# Minibinder substitutions against a rubrerythrin diiron-binding domain

A methionine on one of the target's helices, flanked by charged residues, was the landmark of this site, and aromatic and small aliphatic side chains of the starting binder gathered around it. The target was a rubrerythrin diiron-binding domain-containing protein from Nitrospinaceae, possibly a single domain of it, and the binder was a 66-residue minibinder.

Target sequence: MDTGEETKATIQARLRILNKSLVSEENSVQYYQTLMDNTPSDSGEKTGERRMYADLQTEEKKHVEVIRGMITHWENQLKAMD

Starting binder: MSELEKLLKVEVIKYDDAPPYIVVRVSIGGFPLSPLIFKKPTDVSPEEMARKIAEQVVEHVKEFLQ

Folding the sequences together gives this model.
């Protein structure tokens, strides 16, 4: 029988982790924006540093969307159990 | 696949145009954590840098799992 299946409790635990991760990723997007704003491209070193922050921000935005999709998925699963 | 859901993944990324920086991405069961950024001091050995990175990864995971 389905011994590894999700319960309300396991879904709620997943949602707790996902919501913590979402907040963390959203904060990182803003953090990288602040770093870029404070790293003008006025030298080769600063240009490279700024590009690194932009790349990290772009990846974090992708992660935000993935996490939002996962949250929606598990919220729907939890609702289906009511 | 409960054991695979607990899989810790650590990825180290370097940027050619930002050479003193080392970026470490951590995920747990496919869930990404915020990346860690390290600026390597010029007088630190590779072994000391690896230990520092490992310590910070452990702390990052512990904080997430609280």
């Amino acid at each position: 029988m389905d011994t590894g299946e999700e319960t309300k409790a396991t879904i709620q635990a997943r949602l707790r982790i996902l919501n913590k991760s979402l907040v963390s990723e959203e904060n990182s997007v803003q953090y990288y924006q602040t770093l870029m704003d404070n790293t003008p491209s006025d030298s080769g070193e600063k240009t490279g540093e700024r590009r690194m922050y932009a790349d990290l921000q772009t990846e974090e935005k992708k992660h935000v969307e993935v996490i939002r999709g996962m949250i929606t998925h598990w919220e729907n699963q939890l609702k289906a159990m009511d | 696949m409960s054991e695979l859901e607990k899989l810790l993944k650590v990825e180290v990324i370097k940027y050619d145009d930002a050479p003193p920086y080392i970026v470490v991405r951590v995920s747990i069961g496919g869930f990404p954590l915020s990346p860690l950024i390290f600026k390597k001091p010029t007088d630190v050995s590779p072994e000391e840098m690896a230990r520092k990175i490992a310590e910070q990864v452990v702390e990052h995971v512990k904080e997430f799992l609280q």

All structures and binding outcomes here were predictions, with no experiment behind them.

At the start, binder Y15, A18, Y21 and V23 surrounded that methionine, M52. Binder D17 and R25 formed salt bridges with target R51 and E60, respectively, while the binder loop holding F31, P32 and P35 reached target L18, M70, H63 and Y32. Each variant was made from the baseline, meaning the best design so far, and compared with it.

## 1. D17->A

Relative to the starting baseline, D17->A weakened the predicted interaction. Binder D17, in a loop, had rested on target G48 and paired with target R51. Alanine could not supply that salt bridge, a possible cause, although the variant could not be placed reliably. It was dropped.

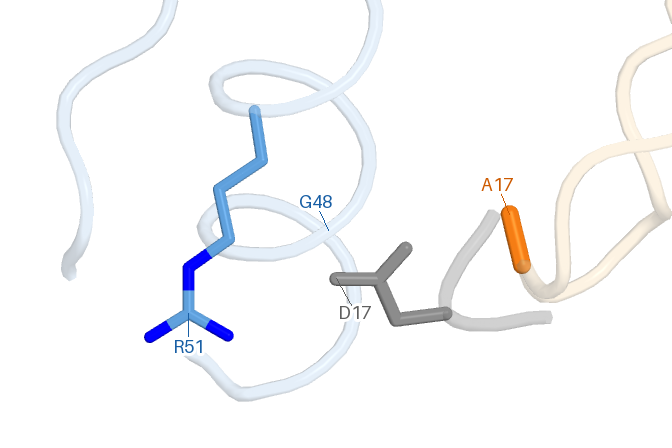
D17->A, overlaid on the earlier pose near target G48 and R51, with the old side chain gray, the new one orange and target residues blue. In every panel, a dashed line is a polar contact in that particular model; a bond that most other predictions lack is treated as absent in the text.

## 2. Y21->F/F31->I/P35->T/F64->I

These substitutions were predicted to benefit binding. On the binder's second strand, F21 gave up a hydrogen bond to target E49 but stayed against E49 and M52. In the loop, binder I31 kept target L18 and traded M70 for I17, while binder T35 only grazed the surface. Binder I64, in the second helix, gained a backbone hydrogen bond to target K20, and binder I37 reached target Y53. No single substitution could be credited, and all four entered the baseline.

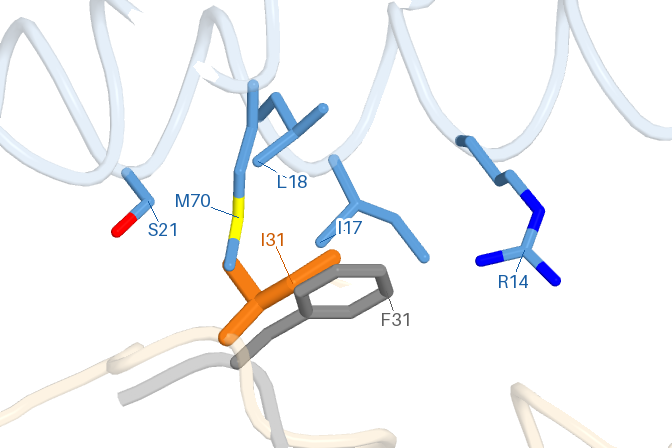
F31->I among target R14, I17, L18, S21 and M70.

## 3. V23->L/I28->Y/P32->N/L33->V

This variant was predicted to lose much of its affinity and was discarded. In the baseline, binder V23 had touched target L56, and loop residue P32 had sat against target H63 and I67 with a backbone hydrogen bond to S21. Binder I28 and L33 had made little or no contact. Removing the proline may have loosened the loop, but no dependable bound structure emerged to show the cause.

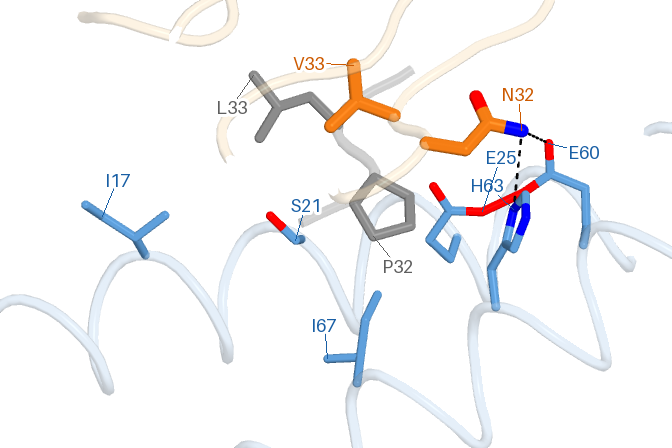
P32->N/L33->V near target S21, E25, H63 and I67.

## 4. I28->L

Given I28->L, the binder was expected to bind about as before. Neither isomer made lasting contact with the target from this second-strand position. Binder Y15 picked up target L56 without evident benefit, and I28 stayed.

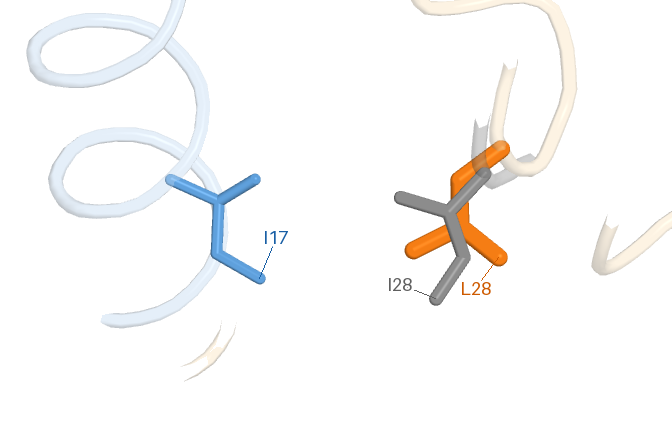
I28->L with target I17.

## 5. S34->P

S34->P made the modelled interaction stronger than the baseline's. The serine had made no stable contact from its loop, whereas the proline lay against target S24 and E25. Binder T35 also gained a backbone hydrogen bond to target E60, and binder Y15 met target L56. The ring probably added packing surface while holding the loop in a suitable shape. P34 was carried forward.

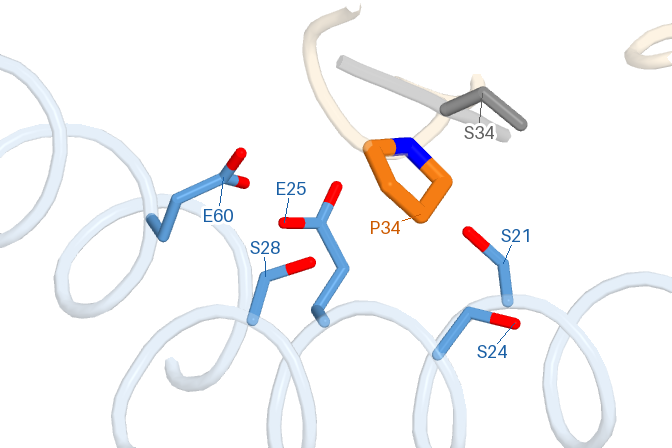
S34->P beside target S21, S24, E25, S28 and E60.

## 6. Q66->N

Q66->N was predicted to be neutral for binding. The binder's terminal glutamine had lacked a regular partner, and asparagine formed a backbone hydrogen bond to target R16. A bond at a mobile chain end may be worth little. The baseline kept Q66.

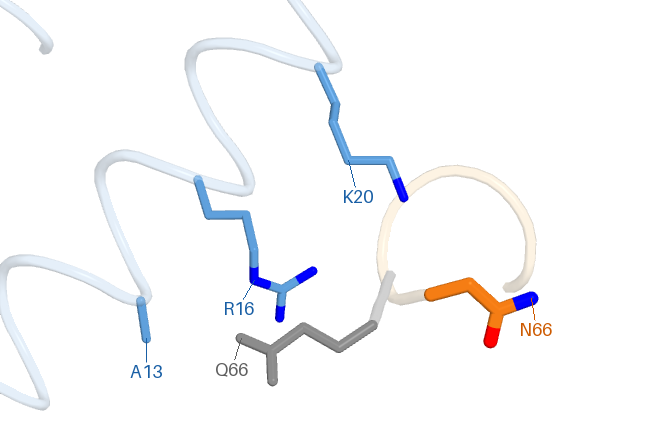
Q66->N near target A13, R16 and K20.

## 7. D17->A

On this baseline, the D17->A variant suffered a large loss of predicted affinity. Its contact with target G48 and salt bridge to R51 disappeared. Nearby, binder Y15 lost packing against target D55 and L56, and binder A18 left target M52, suggesting that the aspartate had steadied this loop. New contacts, including a salt bridge from binder K39 to target E49, did not compensate, and the variant was dropped.

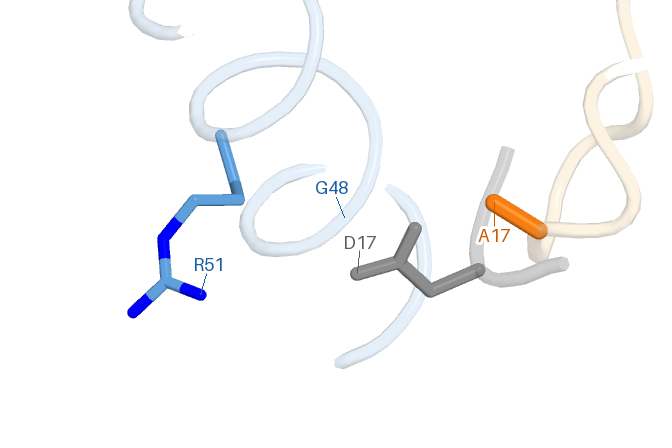
D17->A with target G48 and R51.

## 8. D17->A/P20->D/D43->G

With these three loop substitutions, the binder was expected to bind better, and they became part of the baseline. Binder A17 lacked the salt bridge to target R51 but remained against G48. Binder I31 picked up target I17 and binder I64 target S24, while binder Y15 and V23 lost packing with target L56.

Since D17->A alone had harmed the same baseline, P20->D, D43->G or both accounted for the difference. Neither position held a target contact, so the effect was presumably indirect, perhaps through loop shape.

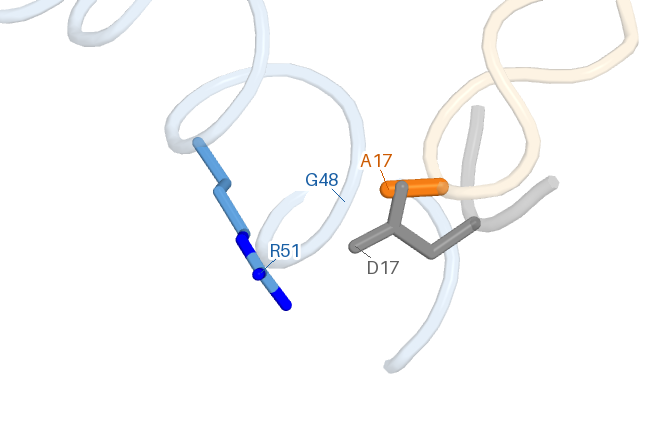
D17->A beside target G48 and R51.

## 9. I13->V/V24->G/Q66->N

This set left the computed interaction neither stronger nor weaker. Binder strand positions 13 and 24 did not engage the target before or after, and binder N66 preserved the backbone hydrogen bond to target K20. Binder T35 lost its backbone bond to target Y32 at no apparent cost. The baseline stood.

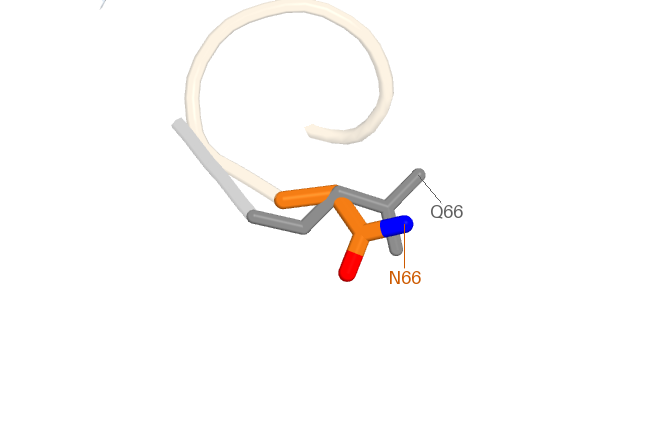
Q66->N, with no target residue close enough to draw.

## 10. D20->N/T35->Y/Q66->N

This combination was predicted to be highly detrimental to binding and was not kept. Binder Y35 spread over target L56, E59, E60 and H63 but lost threonine's backbone bond to Y32, and the salt bridge from binder R25 to target E59 broke. Binder N20 and N66 hydrogen-bonded to target E45 and K20, respectively. The bulky ring may have disturbed the acidic patch, although removing binder D20 could also have mattered.

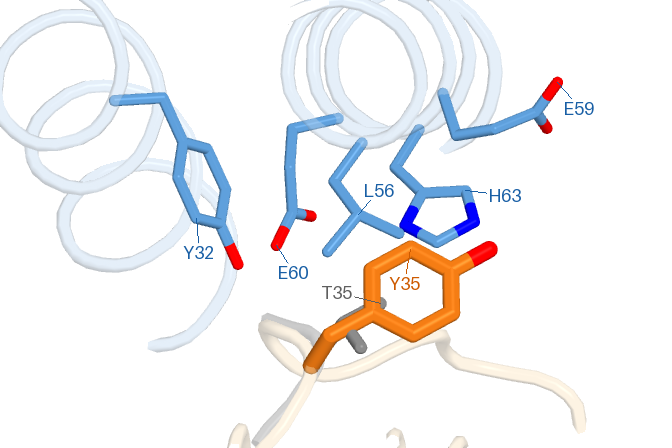
T35->Y among target Y32, L56, E59, E60 and H63.

## 11. E63->D

The E63->D variant lost predicted affinity and was set aside. Neither acid made a persistent target contact from the binder's second helix, but binder I37 came away from target L56. Aspartate favors helices less than glutamate does, which may have contributed; the contacts offered no direct explanation.

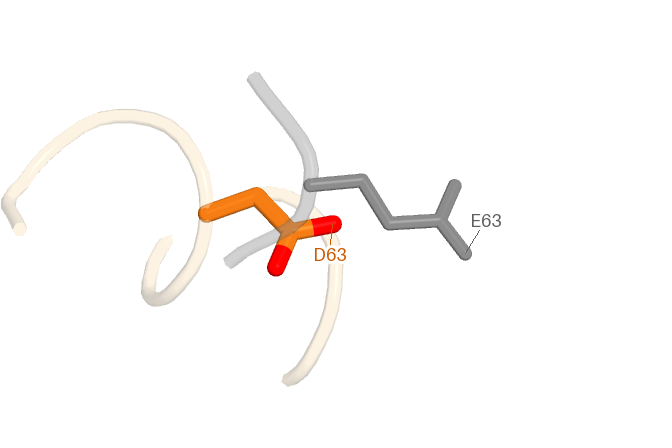
E63->D, with no target residue within drawing range.

## 12. Y15->H/R25->N/P34->T/I37->Y

Given these substitutions, the binder was expected to bind far worse. Binder H15 kept tyrosine's contacts with target M52 and D55, but binder N25 lost the salt bridge to target E59. Binder T34 exchanged proline's packing for a backbone bond to target E25. On the third strand, binder Y37 added target Y32 and M52 and a hydrogen bond to target Y31. Losing the charge pair and the rigid proline may have outweighed those additions. None was retained.

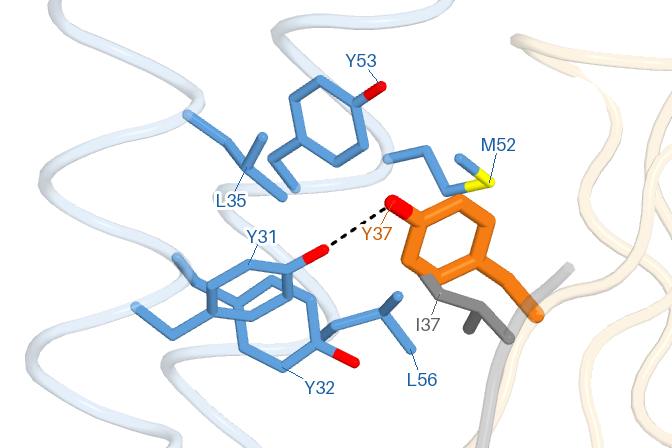
I37->Y among target Y31, Y32, L35, M52, Y53 and L56.

## 13. L4->I/K9->R/Q66->N

Relative to the baseline, this set left the predicted interaction about as strong. In the binder's first helix, I4 lost leucine's contact with target R14, which therefore seemed dispensable. Binder R9, like the lysine, found no stable partner, and binder N66 kept the backbone bond to target K20. The baseline was unchanged.

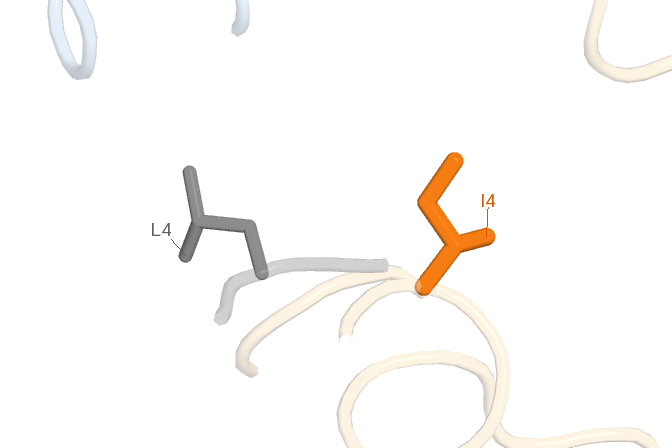
L4->I, with the old binder overlaid on the new pose and no target residue near enough to draw.

## 14. Q66->N

Applied alone to this baseline, Q66->N was again computed to be neutral. Both residues made the backbone hydrogen bond to target K20, which apparently did not depend on side-chain length. Q66 remained.

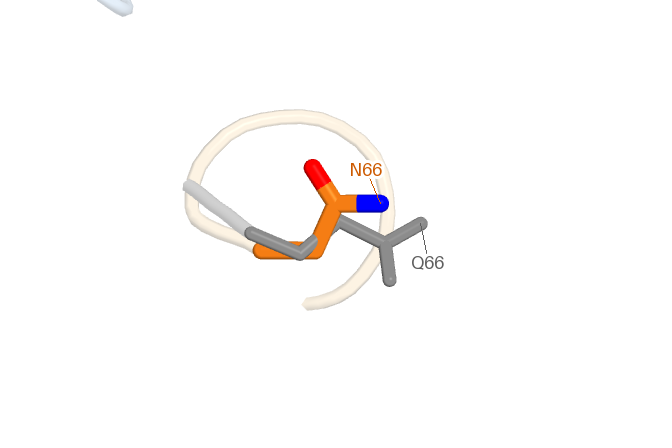
Q66->N, with no target residue near enough to appear.

## 15. I31->F/T35->Q/I37->V/P46->D

This variant was predicted to lose affinity sharply and was rejected. Binder F31 added target S21 and M70, and binder Q35 kept its backbone bonds while reaching target E59. Binder V37 held target L56 but exchanged Y53 for Y32 and M52, and binder position 46, in the second helix, stayed out of the interface. Larger loop residues or the loss of target Y53 might have been responsible, but the mostly expanded contacts did not explain the decline.

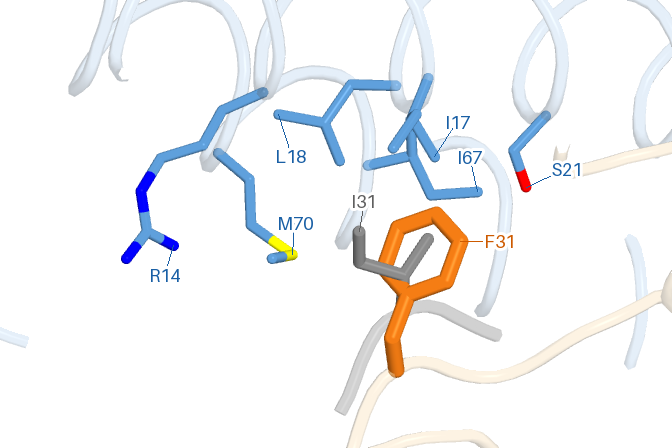
I31->F among target R14, I17, L18, S21, I67 and M70.

## 16. Y15->A/A18->I/R25->K

With this set, the binder was expected to bind worse. Binder A15 lost tyrosine's packing against target M52 and D55 and its hydrogen bond to D55, while binder I18 simply maintained contact with target M52. Binder K25 kept a positive charge but no longer engaged target E59, perhaps for want of arginine's reach and broad charged tip. Either loss could have mattered, and the baseline was kept.

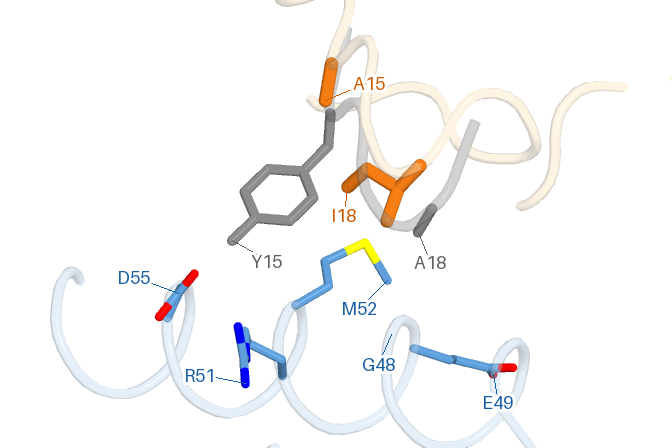
Y15->A/A18->I near target G48, E49, R51, M52 and D55.

## 17. M1->S

M1->S made no appreciable difference to the modelled interaction. The binder's first residue had only brushed target I17, so there was probably little to lose when serine let go. Binder P32 gained contact with target V66, but the substitution was not adopted.

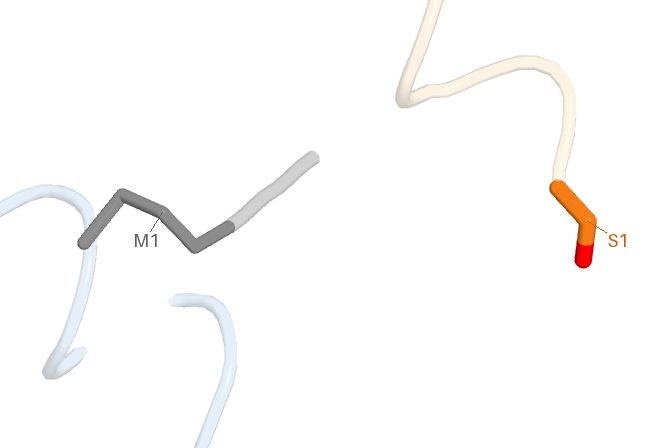
M1->S, with the old binder superposed on the new pose and no target residue close enough to show.

## 18. A17->T/V23->K/P32->N/L33->Y

These substitutions were predicted to be very damaging to binding and were discarded. No trustworthy placement was found, leaving only the old contacts as clues. Binder K23 put a charge where valine had skimmed the hydrophobic target residues M52 and L56, and binder N32 replaced the proline lying against target H63 and I67. Both were plausible causes, though the larger residues at binder positions 17 and 33 could not be excluded.

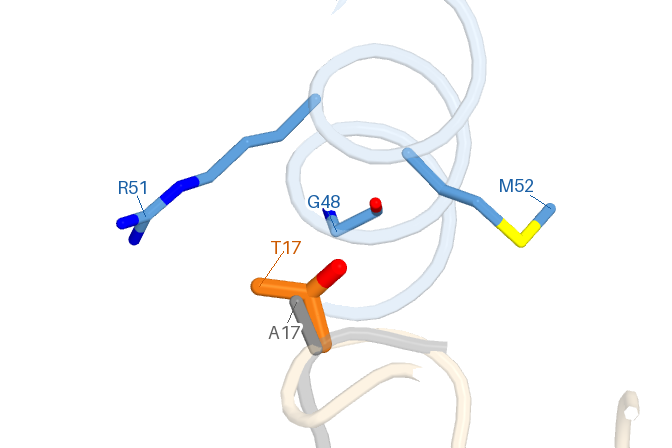
A17->T, overlaid on the earlier pose near target G48, R51 and M52.

## 19. Y15->F/L33->F/I64->R/L65->F

This variant showed a large drop in computed affinity and was not carried forward. Binder F15 lay against target M52, D55 and L56 but lacked the hydroxyl that had bonded to D55. In the second helix, binder R64 met target K20 and hydrogen-bonded to S24, while binder F65 shifted from target K20 to I17. Binder F33 remained marginal, yet binder P32 and T35 lost their backbone bonds to target S21 and Y32, and binder I31 left target I17. The loop may have been displaced, though no one substitution could be blamed.

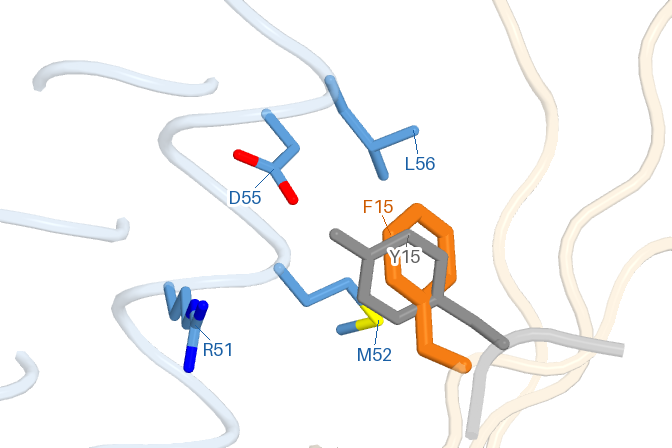
Y15->F beside target R51, M52, D55 and L56.

## The best design and what the target favored

Variant 8 was the best design, with a confidently modelled interface and far better predicted binding than the start. It carried D17->A/P20->D/Y21->F/F31->I/S34->P/P35->T/D43->G/F64->I.

Final binder: MSELEKLLKVEVIKYDAAPDFIVVRVSIGGIPLPTLIFKKPTGVSPEEMARKIAEQVVEHVKEILQ

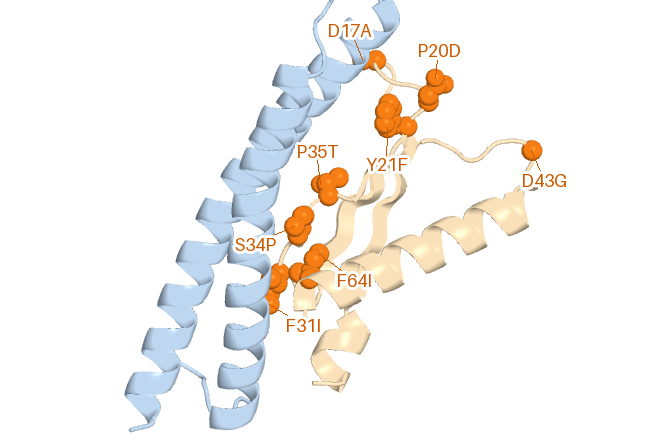
The whole final complex, with the target pale blue, the binder pale orange and side chains that differ from the start as orange spheres.

The predictions favored hydrophobic cover over target M52, Y53 and L56, supplied by binder Y15, A18, F21 and I37. They also favored polar partners for the adjoining acids: the binder's Y15 hydroxyl for target D55 and its R25 for target E59. In the binder's central loop they preferred compact residues, with I31 against target I17 and L18, P32 against target H63 and I67, P34 against target S24 and E25, and T35 making backbone bonds to target Y32 and E60. Only P34 was shown to help on its own; the other preferences were inferred from combined substitutions.

The predictions argued against variants that removed those prolines, enlarged the loop's side chains, or replaced binder Y15 or R25. Giving up the salt bridge to target R51 was favorable only alongside P20->D/D43->G. Substitutions at the binder's chain ends mattered little, and extra contacts alone were a poor guide to predicted binding.